Designing a small binder for the TsaE protein of a Myxococcales bacterium

The binder covers a mostly helical surface of the tRNA threonylcarbamoyladenosine biosynthesis protein TsaE, where a hydrophobic patch rich in leucine and proline lies beside a run of acidic side chains. All structures and outcomes here are model predictions, and experiments might show different effects on binding.

Target sequence: MDAPPLEATFDVADEAGTIALARRTAAALRPGDLLLLEGDLGAGKTFFVRALARALGVPEDEPVQSPTFALVHHYPDATPPLVHADVYRLPDPGELVYTDLPEALQEGEAIVVVEWGTAFEDAWPTPALVARIALEGDTARRWELRGRPSLVRAMTAVATGEAL

Starting binder sequence: MTFMEPLMQIYQVFRKRLPADRAEARKLFKEFLKLIMKYDLKKMDEETIDKIVEKFKEKLKDLVDDPSIFDDEFYDSLKELLREIVKALNQ

In silico complex, binder last:
């Protein structure tokens, strides 16, 4: 049985801080981890996923954009591989059969990140992380986390300035 | 079960029968999903579930060289997991 989830809240001052957060997140992720991201338009979900993709080895010249219309984008060159989904447009959980997510989750090789996944919170297997990102001024963002303690602690350490 | 979990397990049932051929397992899994999506997943009763699995069994004769690798346990697993999908969508 996994340890109970840990909750944490912290602020990240700017985009450089979000990149540092993504690097810490990448270092603490395991193949097969599911991350659910929540936050209003402009909160920085896709920016974080792009930073995470780079930290996992996706080349800088490969675009990382919201997969809203395509539902799912695959980055097989990431280590571990990355699957990025956005379920904002799906009206109900039955629509998940049209995605590649069941296969990706069952194989357990990729990091799976789902933007807006909390809309179907009861549809997912237990995620490694649920994160809400909120605007906290012009450049600052507030992060509210619930998830695997080792992952949450690694992410929270960005706020104290600890080296990786 | 959450809704995603029986879908993941259906995929695993195909992967178990085709352990060396992930691409074929995925292809057959997607063919099964195409078939079930012709039905209202919330309302599948036992007769409908039996019919779906029998249709897929017949379809497998055309999709694979040796359909005998898909034994009765395979088809029973598909029926059970369809029941779990109905349960998950009605909770």
């Amino acid at each position: 049985m996994d340890a109970p989830p840990l909750e944490a809240t912290f602020d990240v001052a700017d985009e450089a801080g979000t990149i540092a957060l993504a690097r810490r997140t990448a270092a603490a992720l395991r193949p097969g981890d599911l991350l659910l991201l929540e936050g209003d338009l402009g909160a920085g979900k896709t920016f974080f996923v792009r930073a995470l993709a780079r930290a996992l080895g996706v080349p800088e010249d490969e675009p990382v954009q919201s997969p809203t219309f395509a539902l799912v984008h695959h980055y097989p060159d990431a280590t571990p591989p990355l699957v990025h989904a956005d379920v904002y447009r799906l009206p109900d959980p039955g629509e998940l059969v049209y995605t590649d997510l069941p296969e990706a989750l069952q194989e357990g090789e990729a990091i799976v990140v789902v933007e807006w996944g909390t809309a179907f919170e009861d549809a997912w297997p237990t995620p490694a992380l649920v994160a809400r990102i909120a605007l906290e001024g012009d450049t600052a963002r507030r992060w509210e986390l619930r998830g695997r303690p080792s992952l949450v602690r690694a992410m929270t350490a960005v706020a104290t300035g600890e080296a990786l | 079960m959450t809704f995603m979990e029986p879908l993941m397990q259906i995929y695993q049932v195909f992967r178990k029968r085709l352990p060396a051929d992930r691409a074929e397992a995925r292809k057959l899994f997607k063919e099964f999903l195409k078939l079930i999506m012709k039905y209202d997943l919330k309302k599948m009763d036992e007769e409908t579930i039996d019919k779906i699995v029998e249709k897929f069994k017949e379809k497998l004769k055309d999709l694979v060289d040796d359909p005998s690798i898909f034994d009765d346990e395979f088809y029973d697993s598909l029926k059970e997991l369809l029941r779990e999908i109905v349960k998950a969508l009605n909770q």

The binder has 91 residues and meets the target mainly through its first two helices. The hydrophobic patch includes target L96, V97, P102, L105 and P125, and the acidic run comprises D100, E103, E107 and E109. Throughout, residues numbered 93 or higher belong to the target and the others to the binder. Each candidate is made from the best design so far and compared with it.

1. What does F29M do in helix 2, where the phenylalanine lies against target P102 and E103? Prediction: The candidate ranks lower than the starting design. Methionine keeps the contact with E103 but loses P102. A flat aromatic ring probably covers the proline better than a flexible chain does, and F29 stays.

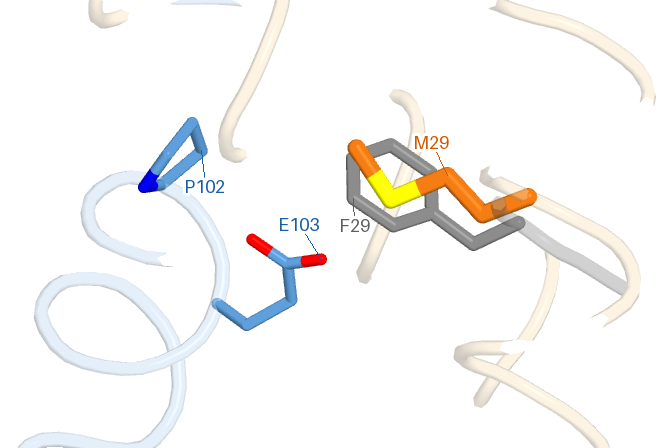
F29M beside target P102 and E103, with the old side chain in gray, the new one in orange and target residues in blue. In every panel, a dashed line is a polar contact in that particular model; the discussion ignores those that don't recur across predictions.

2. How does L7M fare, given that this helix 1 leucine touches target V97 and P102? Prediction: It scores far below the starting design. Methionine reaches the same two residues, but binder F29 loses its contact with P102. The branched leucine may help organize the packing around that proline, although the contacts do not fully explain so large a drop.

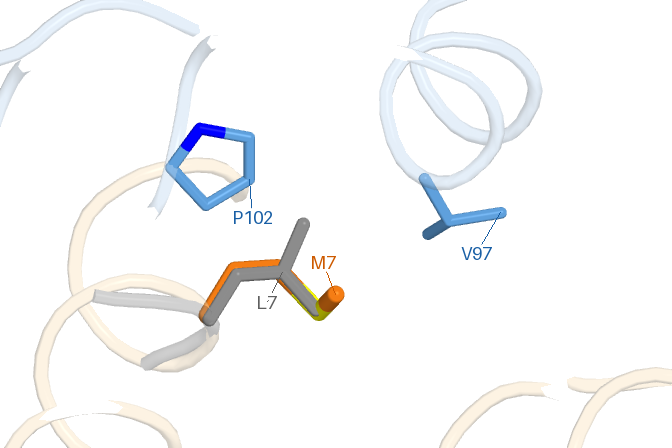
L7M with target V97 and P102.

3. M8 in helix 1 rests among target P102, L105, Q106 and P125. What follows from M8S? Prediction: The mutation is predicted to be strongly deleterious, and the model cannot place the binder reliably. Serine is short and polar, so it presumably leaves bare a largely hydrophobic surface that methionine covers.

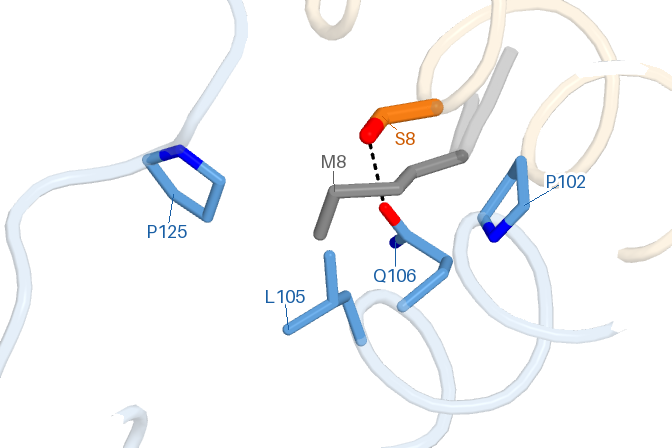
M8S with target P102, L105, Q106 and P125.

4. What is the effect of R15I, at a helix 1 arginine that forms a salt bridge with target E107? Prediction: Predicted affinity decreases sharply, and the arrangement of the complex becomes uncertain. Isoleucine has neither the charge nor the reach to pair with the glutamate, which suggests that this salt bridge matters.

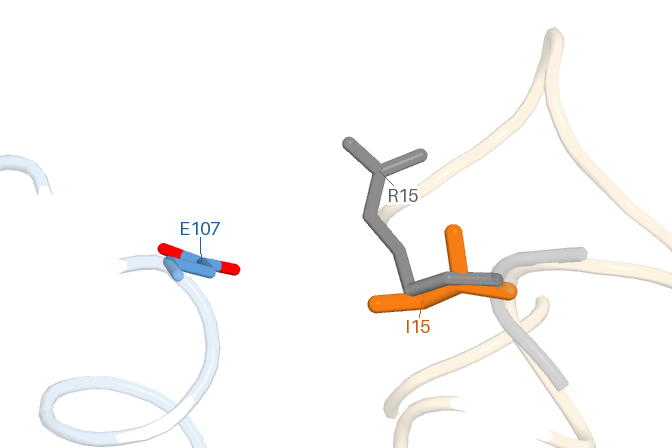
R15I with target E107.

5. R22 in helix 2 lies against target E107 and forms salt bridges with both E107 and E109, while L81 in helix 4 has no regular contact with the target. How does R22K+L81N compare? Prediction: The pair is inferior by the score, so the starting design stands. Lysine still touches E107 but forms a salt bridge only with E109, and N81 stays off the interface. Arginine's broad charged group may be better at spanning two glutamates, but replacing a leucine with a polar residue could also unsettle the binder's fold.

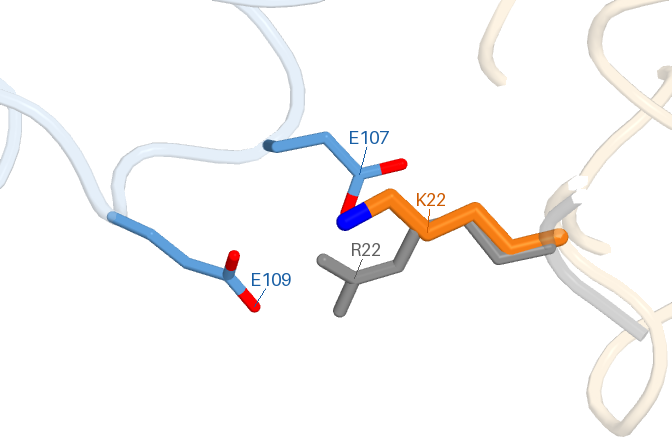
R22K with target E107 and E109.

6. What about F3M, where the ring at the start of helix 1 contacts target P93, G94, L96, V97 and A123? Prediction: This candidate ranks far lower, with no dependable binding geometry. Methionine is also hydrophobic, so greasiness alone appears insufficient. The patch probably suits the width and rigidity of the phenylalanine ring.

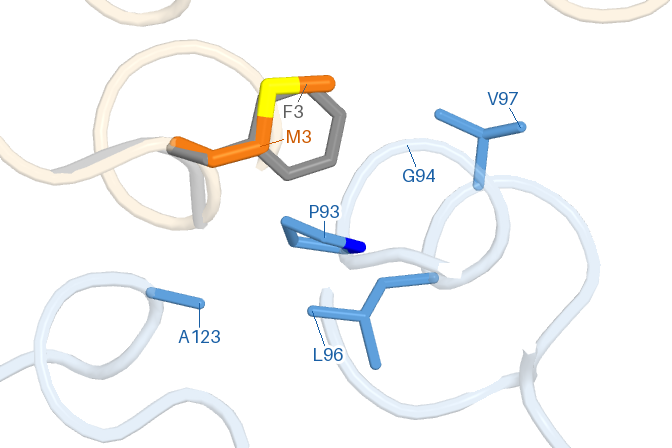
F3M with target P93, G94, L96, V97 and A123.

7. M8F+R22Y puts aromatic rings in place of the methionine among target P102, L105, Q106 and P125 and the arginine paired with E107 and E109. What is the result? Prediction: The combination scores far below the starting design, and the binder's position is unresolved. Phenylalanine may be too rigid for the space that methionine fills, and tyrosine cannot form the salt bridges. Either mutation, or both, could be responsible.

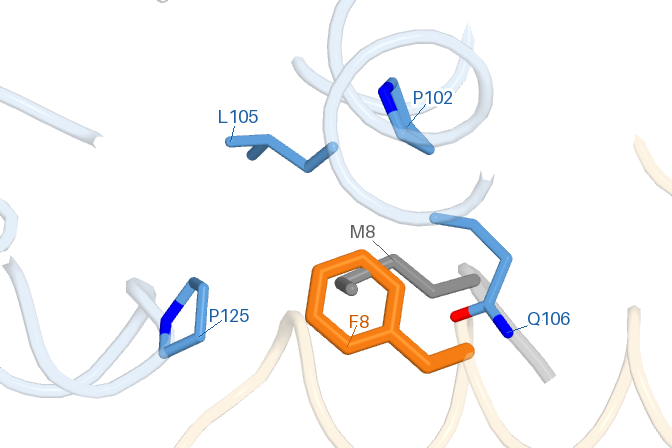
M8F with target P102, L105, Q106 and P125.

8. Q12 in helix 1 touches target Q106 and hydrogen-bonds to it, and M37 in helix 2 contacts target V97 and Y98. What does Q12G+M37V bring? Prediction: The candidate ranks higher and becomes the best design so far, carrying both mutations forward. G12 only grazes Q106, while V37 retains both of the methionine's partners. The hydrogen bond thus seems dispensable, and a compact valine may fit this edge with less loss of flexibility. The contacts show no clear gain, and neither mutation can be credited separately.

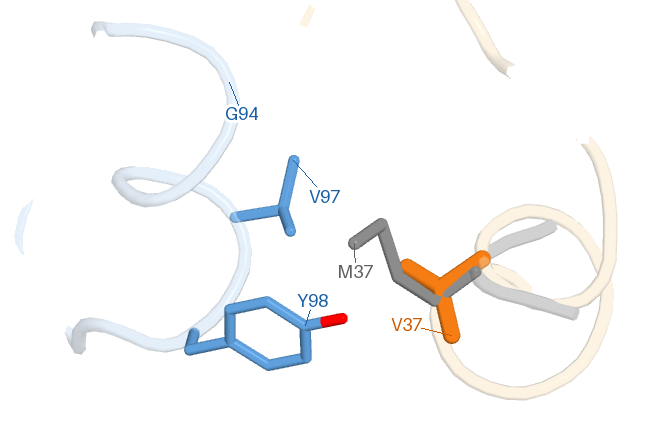
M37V with target G94, V97 and Y98.

9. In helix 2, R26 and K30 each form salt bridges with target D100 and E103, and K30 also hydrogen-bonds to the backbone of T99. What happens when they trade side chains in R26K+K30R? Prediction: Predicted affinity increases, and both mutations join the best design so far. K26 simply rests against E103. R30 keeps the E103 salt bridge and hydrogen-bonds to the backbone of both V97 and T99. The bridges to D100 are gone, so the placement of the charged groups may matter more than the number of ion pairs. Arginine's ability to donate several hydrogen bonds is a plausible advantage at position 30, though the two mutations are only tested together.

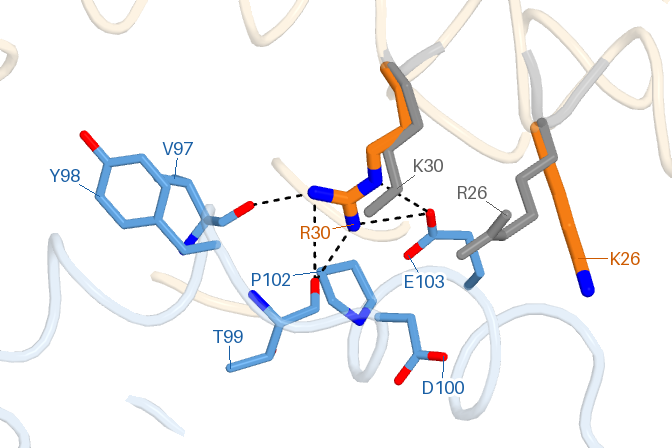
R26K+K30R with target V97, Y98, T99, D100, P102 and E103.

10. What comes of L35I, at a helix 2 position that makes no lasting contact with the target? Prediction: The mutation is predicted to be neutral and is not kept. Isoleucine likewise stays clear of the target, and exchanging hydrophobic side chains of equal size probably leaves the binding face as it was.

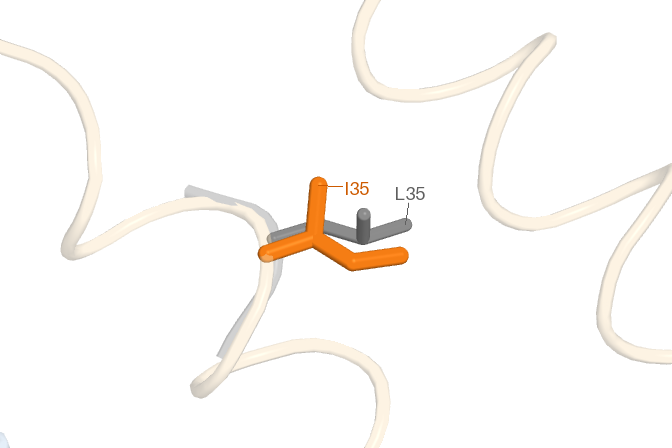
L35I, with no target residue near enough to be drawn.

11. V53 in helix 3 also sits outside the interface. How does V53I perform? Prediction: It scores about level with the best design so far, which keeps its valine. I53 picks up no consistent target contact, and the binder appears to accommodate the extra carbon.

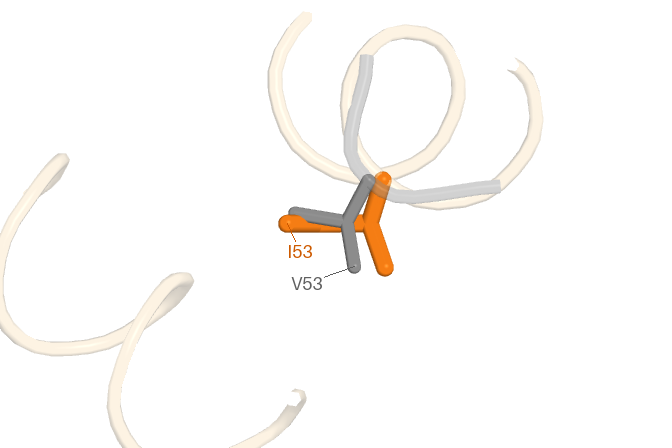
V53I, with no target residue near enough to be drawn.

12. R15 now both lies against target E107 and forms a salt bridge with it. What does R15H change? Prediction: The candidate is inferior by the score and is set aside. Histidine, shorter and usually uncharged, loses steady hold of the target, while binder K26 gains a salt bridge with E107. That substitute apparently does not make up for the arginine. As with R15I, the result points to a need for a long, positive side chain here.

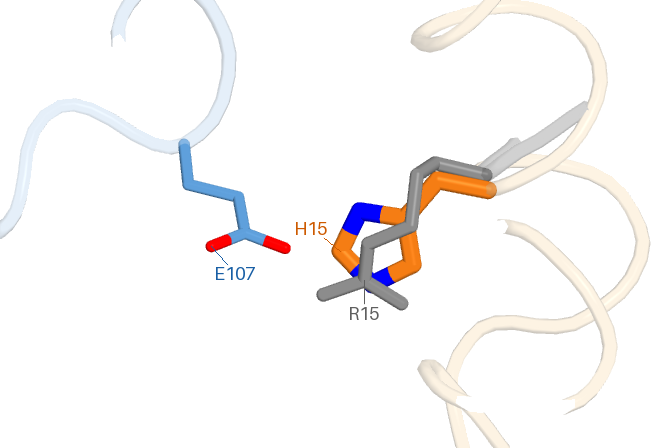
R15H with target E107.

13. How does the design respond to V37W, where valine contacts target V97 and Y98? Prediction: Predicted affinity decreases, so V37 remains. Tryptophan touches Y98 but no longer V97. Its large ring system probably cannot settle against V97 as the smaller valine and the flexible methionine both can.

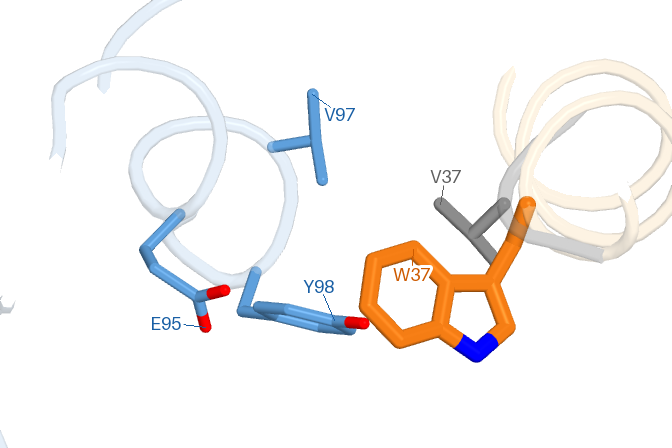
V37W with target E95, V97 and Y98.

14. F3 contacts target P93, G94, L96, V97 and A123, and its backbone now hydrogen-bonds to that of A123. M8 contacts target P102, L105, Q106 and P125. Where does F3D+M8V rank? Prediction: It ranks far lower, and the model finds no convincing way to dock it. Aspartate brings a charge to a hydrophobic patch, and valine lacks methionine's reach. Their shares cannot be separated, but both positions have already proved sensitive to single mutations.

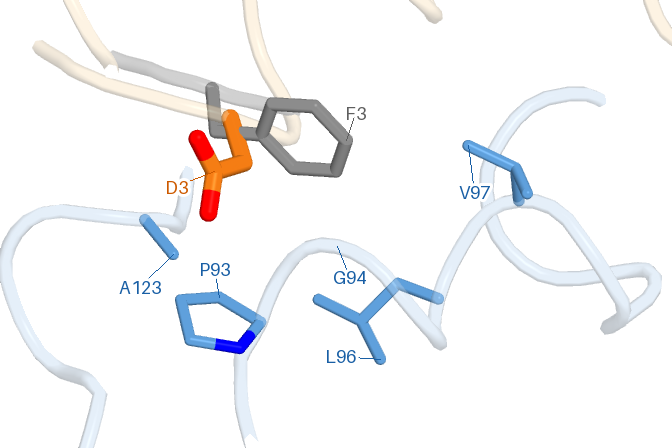
F3D with target P93, G94, L96, V97 and A123.

15. What does R22K+F29Y do, altering the arginine that bridges target E107 and E109 and the ring that lies on P102 and E103? Prediction: The pair is predicted to be highly deleterious. K22 again touches E107 but bridges only to E109, and Y29 keeps E103 while losing P102. Binder M4 also gains contact with target A123 and loses L105. The tyrosine hydroxyl may displace the ring and shift the packing. Both local losses echo earlier candidates, but neither mutation can be assigned the whole drop.

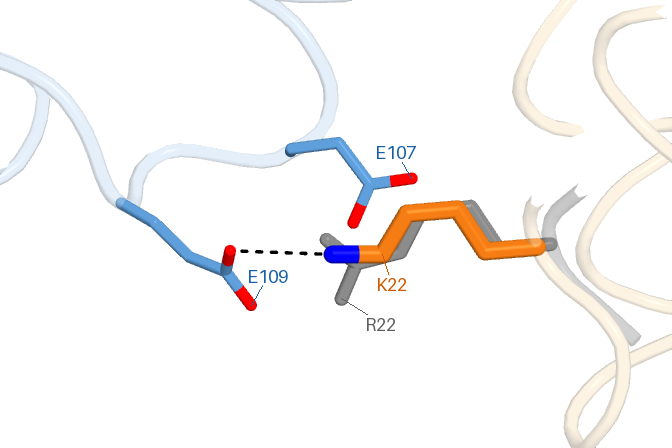
R22K with target E107 and E109.

16. P6 lies early in helix 1, among interface residues but without a persistent target contact of its own. What is the outcome of P6A? Prediction: The candidate is superior by the score and becomes the best design so far. A6 does not engage the target either, and binder F3 gives up its packing against A123, so the contacts do not explain the gain. Alanine favors helices and restores the backbone NH that proline lacks, which may steady the segment carrying F3, M4 and L7.

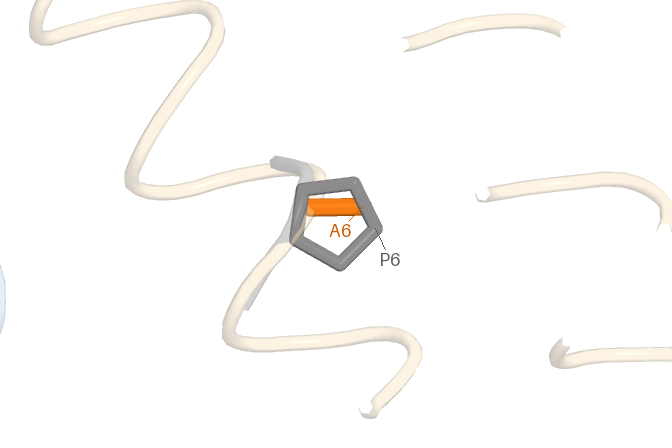
P6A, with no target residue near enough to be drawn.

17. M4 in helix 1 nestles among target L96, L101, P102, L105, W124 and P125 and shares a backbone hydrogen bond with A123, while R15 pairs with target E107. How does M4D+R15Y fare? Prediction: It scores far below the best design so far, with no trustworthy placement on the target, and is dropped. Burying aspartate in a hydrophobic pocket is likely to be costly, and tyrosine removes the charge facing E107. Since other replacements of R15 are deleterious alone, the contribution of M4D remains uncertain.

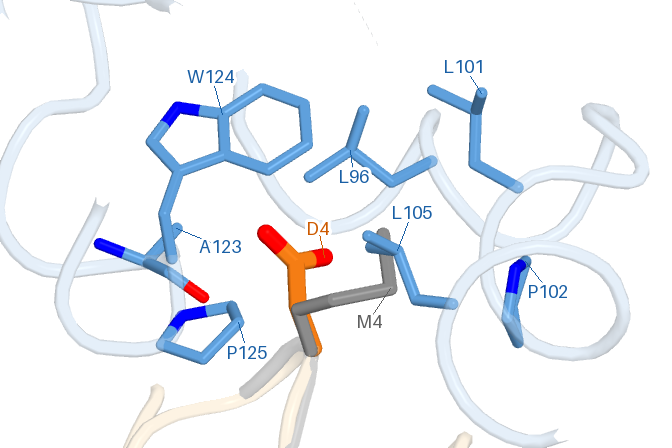
M4D, laid onto the earlier design's pose, with target L96, L101, P102, L105, A123, W124 and P125.

The best design overall is candidate 16, which carries P6A+Q12G+R26K+K30R+M37V. It ranks far higher than the starting design, and its interface is predicted with confidence.

Final binder sequence: MTFMEALMQIYGVFRKRLPADRAEAKKLFREFLKLIVKYDLKKMDEETIDKIVEKFKEKLKDLVDDPSIFDDEFYDSLKELLREIVKALNQ

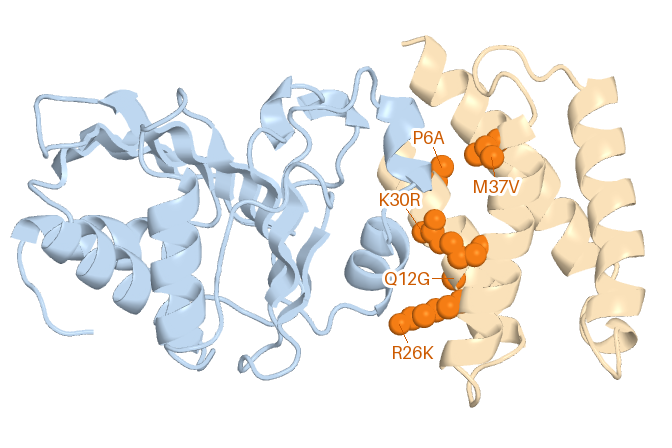
The final complex, with the target in pale blue, the binder in pale orange and the side chains that differ from the start as orange spheres.

On the hydrophobic patch, the predictions favor closely matched nonpolar shapes: an aromatic F3 over target P93, G94, L96 and V97, a branched L7 against V97 and P102, a long M8 between P102 and P125, and F29 on P102. M4 fills the pocket by L101, L105 and W124, though it is never mutated alone. Even methionine is a poor substitute at positions 3, 7 and 29. Binder T2, E5 and Y11 also make contact, with T2 hydrogen-bonding to the target's backbone and Y11 to E107, but their importance is untested.

On the acidic side, the predictions favor arginine at position 15 for target E107 and, less certainly, at position 22 for E107 and E109. They also favor K26 together with R30, which reaches E103 and the backbone of V97 and T99. Around these contacts, they prefer alanine to proline at position 6 and, as a pair, glycine at 12 with valine at 37. The changes they discourage are small polar or acidic residues on the hydrophobic patch, loss of the positive charge facing E107, and a bulky ring at position 37.